The starting design is a 70-residue helical minibinder against a bacterial protein containing a transcription elongation factor GreA/GreB C-terminal domain.

Target: MSRAFVKEDSDQPEHLPDRPLSPHPNYMTLEGHRRMQAQLQQCEQEITALKAGDDWAASTRLPALERDLRYYRARLKTAQVLEPASPAATSVRFGCSVHFVDERDNEHQFRIVGEDQADIAQGLLSWTSPLAKALLGRSLGDCVRWQRPAGDLEIEITAIDSGCLD

Starting binder: MSEEEREELFIDTIDPDLLESYEEVFEEIEEELGEDASEEEILERMREYFSPFPENNYRYAVRYFLRRRR

Here is the predicted structure of the unmutated complex.
């Protein structure tokens, strides 16, 4: 029997291994939780559409989409939605936006968010990152060392916005 | 902020262990596709490995690796 026949049928992986899950607590903002619910729904819809169609080339994406679906379901199952308790936060906590200035006089603003929400282009900093770990628990006016590959910088916290609305 | 500044900020804020993981996968992909592979070709392969993690997290990594190696 020729492997050529089997190779033609084997262009579709049967099952992909699960993505590793983070060992950290699965904190999310309310927005992050809602976004992942939407991502799950979109993933389910795409899987349903592919299974209903006859386009075998498009169906080669099913194993990856099903792996993504399992990831979303696992993360949503363990999600802990955290919202700041008070708009008058005096220390940096999960969900806060932190403003700071570095010793080069550059201003920075990040919101500390869950791992799945991290997007530095949007100013969203994972709470597990080294910078977030250095900022968490700090107070307004604190000087903190920002460890970076290019060299450490001193930073000073200039504002903390809890993200809590009245 | 320019894209170059965003890439530098990403490198300054990413978990070093995660960046190393991206680099290992990037090097494997580059060996398979060759030095002439476009950013988009490499990103398509990175998506196969890292989806559904946020794409910006490894997109900036890929751009950083390409700049330093080419």

The binder's first helix lays L9, F10 and T13 against a hydrophobic patch formed by target F110, I120, L125 and W146, while binder D12 makes a salt bridge with target R148. Binder residues 48–53, at the end of helix 3 and in the following loop, meet target R19 and a helix bearing R67, D68, Y71 and Y72.

Every structure and binding outcome here is computed, and none is measured. Each mutant is compared with the parent sequence, the best design so far, and its substitutions carry forward only if it improves on that parent.

## Mutant 1

Prediction: L9→F in the binder weakens binding to the target. The leucine, in helix 1, nestles against target F110, I120 and W146. The mutant has no reliable docked structure, but a rigid aromatic ring may fit this patch less well than an aliphatic chain.

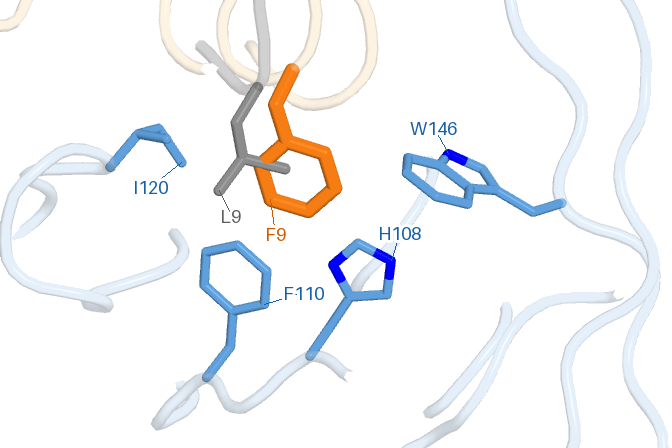
L9→F near target F110, I120 and W146, with the old side chain gray, the new one orange and target residues blue. Here and below, any dashes link polar atoms that lie close in one sampled model; a bond that most other predictions lack is treated as absent in the text.

## Mutant 2

There is reason to expect that R47→D + Y60→F makes binding neither stronger nor weaker. Binder position 47 forms no lasting contact with either charge. In helix 4, F60 gives up the tyrosine's contact with target A121, and binder Y49 loses its backbone hydrogen bond to target R19. Neither interaction seems essential.

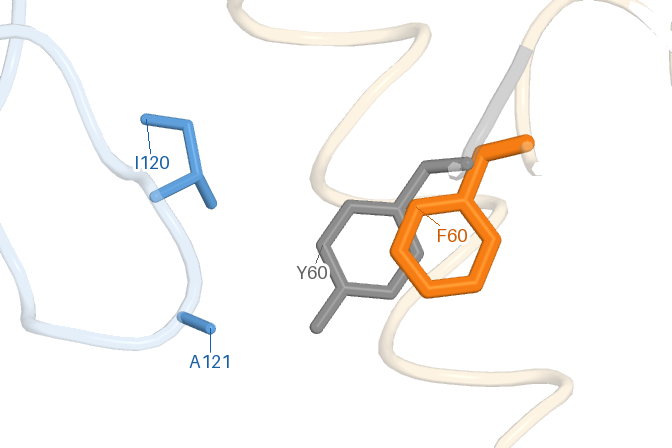
Y60→F with target I120 and A121.

## Mutant 3

N56→H + Y58→W, placed in the parent sequence, leaves predicted binding about where it was. Binder N56, in helix 4, only grazes target D119 and A121, whereas histidine rests against D119 and hydrogen-bonds to it. Position 58 engages the target with neither ring. The added bond brings this pair no net gain.

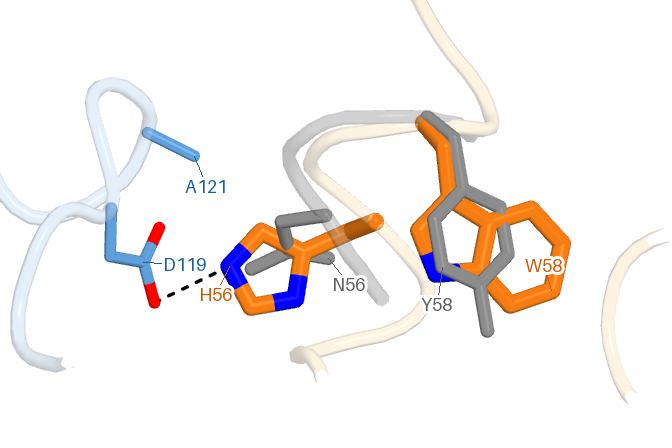
N56→H + Y58→W with target D119 and A121.

## Mutant 4

Predicted binding verdict for Y49→F + Y60→L: worsened. In the parent, binder Y49 makes a backbone hydrogen bond to target R19, and binder Y60 touches target A121. The mutant cannot be placed with confidence, so the loss cannot be traced to a contact or to one substitution.

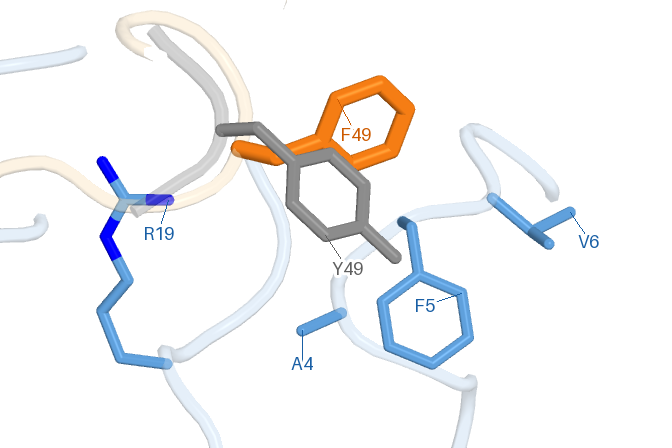
Y49→F with target A4, F5, V6 and R19.

## Mutant 5

With E39→D + Y60→F, binding would probably be little changed, by the model's estimate. Binder position 39, in helix 3, has no regular partner before or after, and F60 only brushes target A121. The hydroxyl of Y60 again appears dispensable.

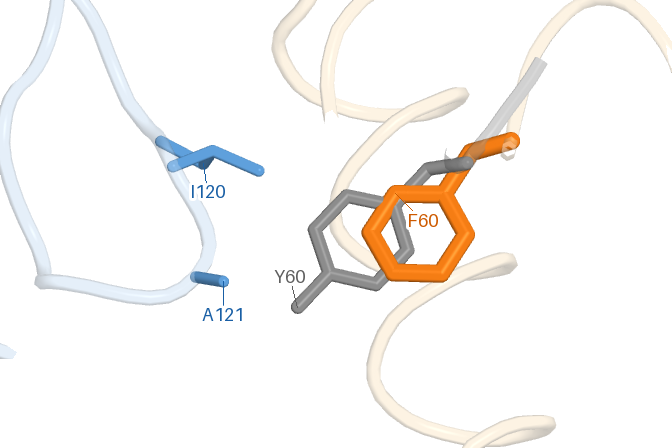
Y60→F beside target I120 and A121.

## Mutant 6

With D15→G + S51→A, binding drops, per the model. Both are binder loop positions: D15 skims target P130, while S51 hydrogen-bonds to target D68 and, through the backbone, to R19. No dependable pose emerges. Alanine lacks the serine hydroxyl and glycine loosens the backbone, so either could be responsible.

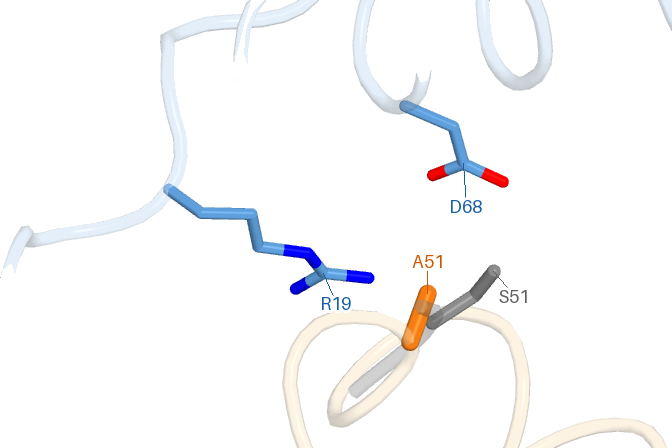
S51→A with target R19 and D68, the mutant overlaid on the parent's pose.

## Mutant 7

Prediction: D15→E + F53→Y in the binder leaves binding much as it is. Where D15 grazed target P130, the longer E15 approaches the like charge of target E115, with no evident net cost. In the loop after helix 3, binder Y53 leans on target Y71 just as phenylalanine did.

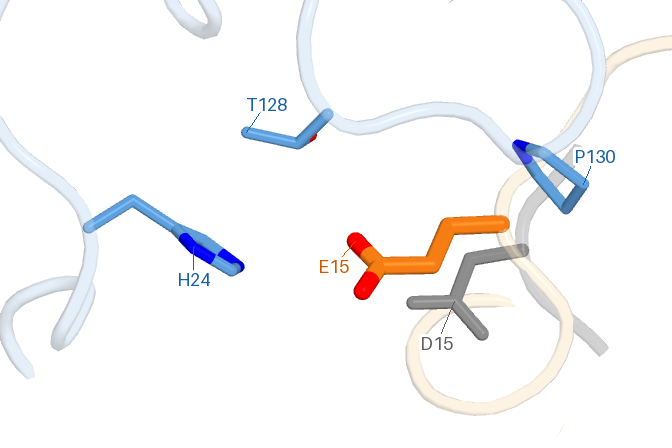
D15→E with target H24, T128 and P130.

## Mutant 8

There is reason to expect that S21→E + N56→H makes binding much stronger. Binder H56 again turns a glancing contact into packing and a hydrogen bond with target D119, a natural partner for a histidine donor. Position 21, in helix 2, has no persistent contact as either residue. Binder F53 gains contact with target R19, while binder Y49 and S51 lose their backbone bonds to it.

Since H56 gave no gain alongside W58, the contacts do not fully explain this result, and neither substitution can take sole credit. This mutant becomes the parent sequence.

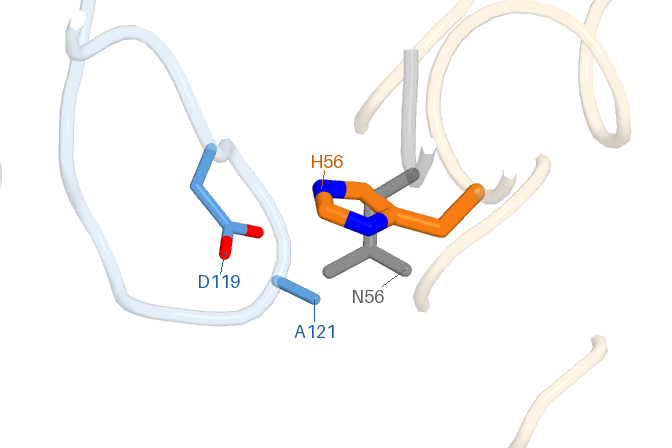
N56→H with target D119 and A121.

## Mutant 9

L9→M + F53→L + Y60→F, placed in the parent sequence, leaves modelled binding about level. Binder M9 keeps leucine's contacts with target F110, I120 and W146, perhaps because its flexible chain adapts to the patch. Binder L53 still lies against target R19 and Y71, and F60 loses an already faint touch on A121.

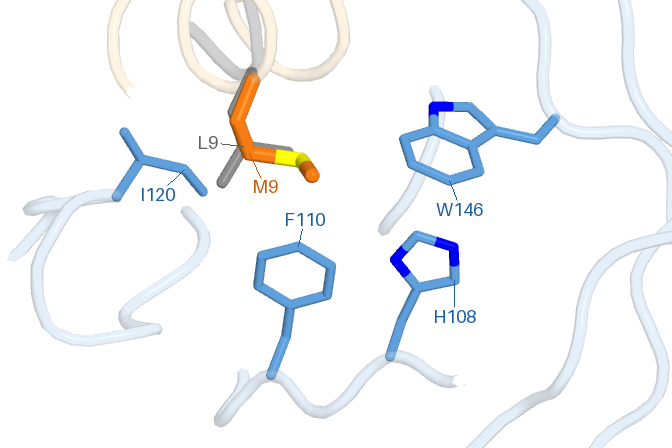
L9→M with target H108, F110, I120 and W146.

## Mutant 10

Predicted binding verdict for P52→G: much worsened. The binder's loop proline sits against target D68, Y71 and Y72. Glycine loses that packing and instead makes a backbone hydrogen bond to target Q39. Contacts shift elsewhere too, with binder D15 nearing the like-charged target E115. Proline probably supplies both a nonpolar surface for the tyrosines and stiffness for the loop.

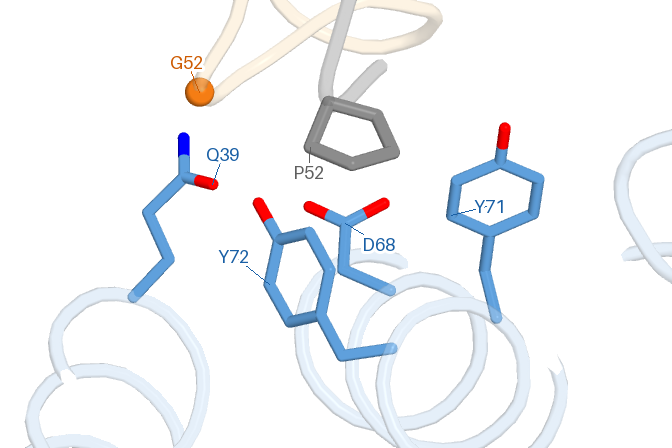
P52→G with target Q39, D68, Y71 and Y72.

## Mutant 11

With F53→E, binding would probably be improved, by the model's estimate. The binder's phenylalanine lay against target R19 and Y71. Glutamate gives up Y71 but stays alongside R19 and forms a salt bridge with it. Complementing the arginine's charge appears to be worth more than the ring contact. E53 joins the parent sequence.

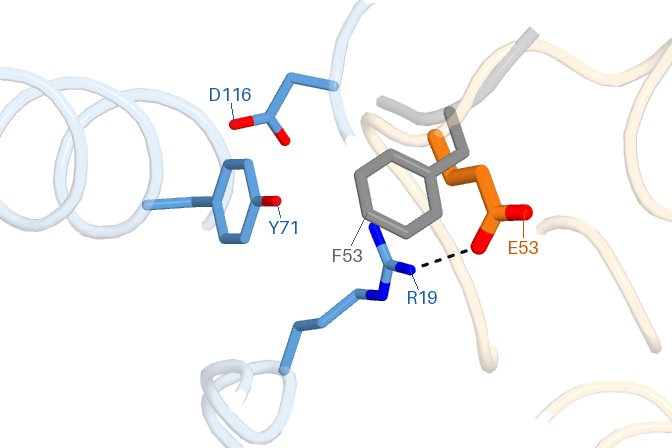
F53→E with target R19, Y71 and D116.

## Mutant 12

With E48→D + P52→G + E53→F, binding drops sharply, per the model. Binder D48 retains the backbone hydrogen bond to target R67. However, G52 only skims target R19, D68 and Y72, F53 touches R19 without a salt bridge, and binder H56 no longer packs against target D119. The loss agrees with the earlier single substitutions at 52 and 53.

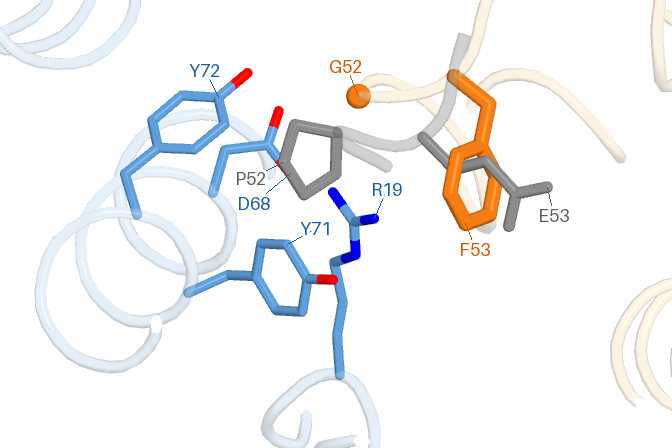
P52→G + E53→F with target R19, D68, Y71 and Y72.

## Mutant 13

Prediction: E32→R in the binder leaves binding essentially as it is. The glutamate, in helix 2, has no settled contact, and arginine just reaches target D9. The charges are complementary, but the encounter is probably too marginal to matter.

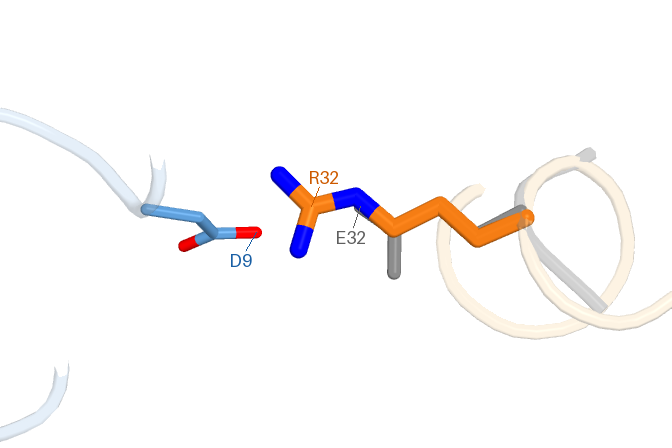
E32→R with target D9.

## Mutant 14

There is reason to expect that E32→R + S51→P makes binding weaker. Binder R32 has no lasting partner here. Binder S51 hydrogen-bonded to target D68 and, through the backbone, to R67; proline trades both for contact with Y71. The binder's E53 salt bridge and its P52–Y71 and H56–D119 packing also disappear. Because E32→R alone was neutral, P51 is the likely cause, perhaps by reshaping the loop.

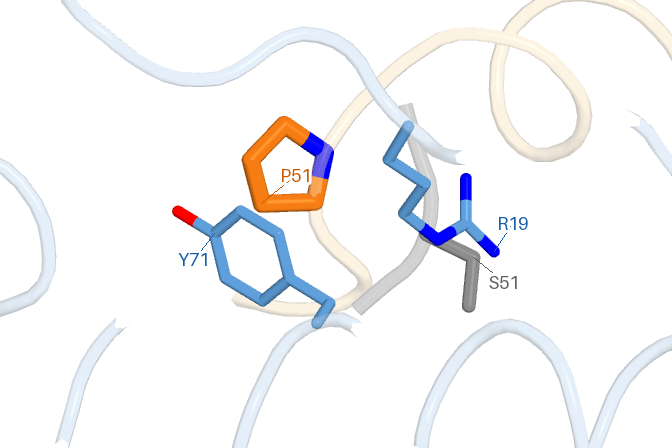
S51→P with target R19 and Y71, the parent overlaid on the mutant's pose.

## Mutant 15

E53→K, placed in the parent sequence, shifts predicted binding unfavorably. The binder's glutamate paired with target R19, while lysine finds no stable contact. Charge offers a consistent reading of this position: a negative side chain does best beside the arginine, uncharged F, Y and L appear tolerated, and a positive one is probably repelled.

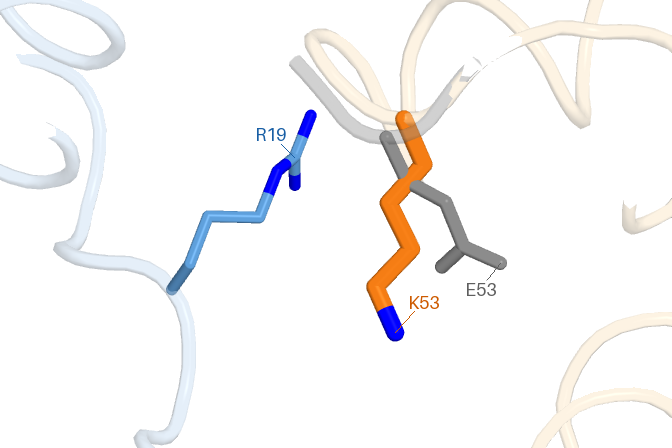
E53→K with target R19.

## Mutant 16

Predicted binding verdict for R6→L + Y49→F + F50→Y: improved. In helix 1, binder R6 only grazed target I120 and A121, whereas L6 settles against A121. In helix 3, binder F49 exchanges a backbone hydrogen bond to target R67 for contact with A4 and F5, and Y50 keeps its position's backbone bond to R19.

The added nonpolar packing plausibly helps, but no substitution is isolated, and F49 also appeared in mutant 4, which fared worse. All three enter the parent sequence.

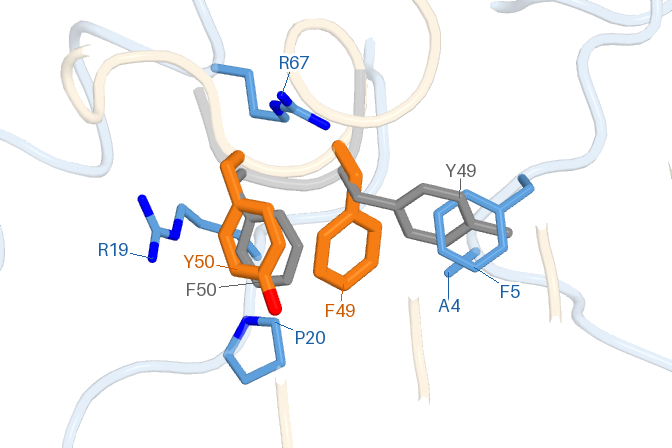
Y49→F + F50→Y with target A4, F5, R19, P20 and R67.

## Mutant 17

With S51→P + E53→F, binding would probably be severely compromised, by the model's estimate. Binder P51 lies against target R19 and Y71 in place of serine's hydrogen bonds to R67 and D68. Binder F53 abandons the R19 salt bridge for target M36, Q39 and D116, and binder P52 comes away from D68 and Y71. The loop seems to be displaced, and its new contacts do not compensate.

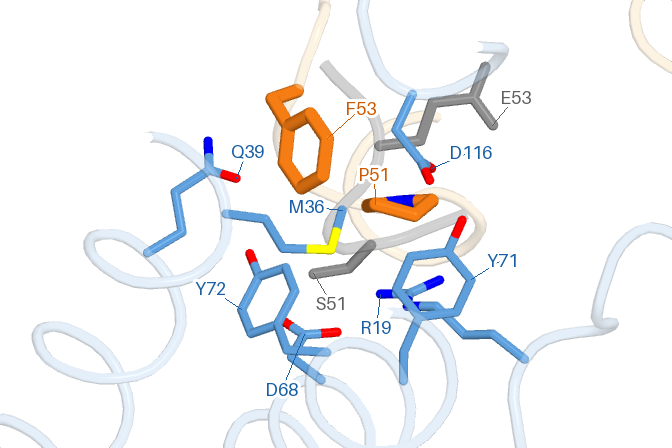
S51→P + E53→F with target R19, M36, Q39, D68, Y71, Y72 and D116.

## Mutant 18

With D17→E, binding holds steady, per the model. Neither residue at this helix 2 position of the binder maintains contact with the target, so a longer side chain with the same charge presumably has little to affect.

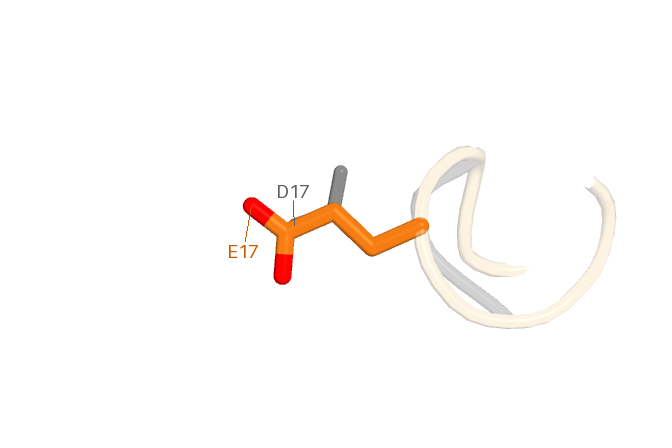
D17→E, with no target residue near enough to draw.

## Mutant 19

Prediction: L9→Y + H56→N in the binder greatly weakens binding. Binder Y9 keeps leucine's contacts with target F110 and I120, adds W146 and H108, and hydrogen-bonds to H108. Binder N56 only brushes target D119, where histidine lay against it. The extra contacts are no guarantee of a better fit: both a ring at 9 and the loss of histidine may contribute, and their effects are not separated.

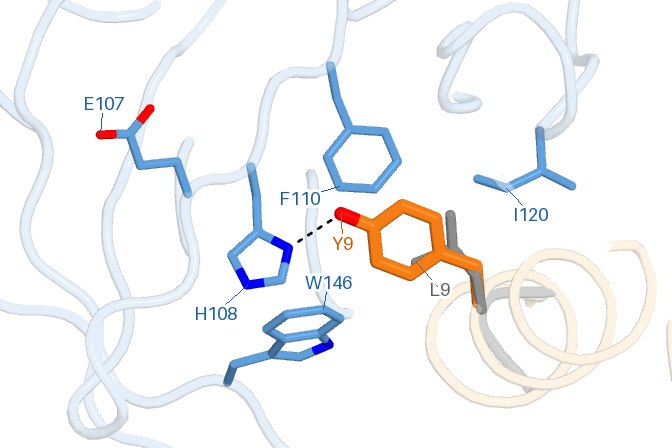
L9→Y with target E107, H108, F110, I120 and W146.

## The resulting design

The best design is mutant 16, which carries R6→L + S21→E + Y49→F + F50→Y + F53→E + N56→H relative to the start. It is predicted to bind far better than the starting design, and its modelled interface is confident.

Final binder: MSEEELEELFIDTIDPDLLEEYEEVFEEIEEELGEDASEEEILERMREFYSPEPEHNYRYAVRYFLRRRR

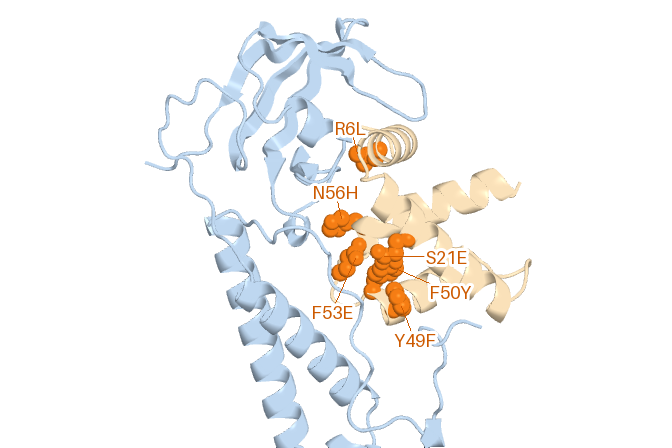
The final complex, with the target pale blue, the binder pale orange and side chains that differ from the start as orange spheres.

## What this target wants

The predictions favor a nonpolar face on binder helix 1 for the target patch around F110, I120, A121 and L125, supplied by L6, L9, F10 and T13. Position 9 suits leucine and appears to accept methionine, while both mutants with an aromatic ring there fare worse. Binder D12 pairs with target R148 in both the starting and final designs, though it is never varied.

The clearest preferences lie in the binder loop at 51–53. They favor serine at 51 to hydrogen-bond with target R67 and D68, proline at 52 against Y71 and Y72, and glutamate at 53 opposite R19. They argue against proline at 51, glycine at 52 and lysine at 53.

Binder H56 against target D119 and F49 against target A4 and F5 belong to favored combinations, as do E21 and Y50, but their individual worth is unresolved. The substitutions tried at peripheral binder positions 17, 32, 39 and 47 make little predicted difference.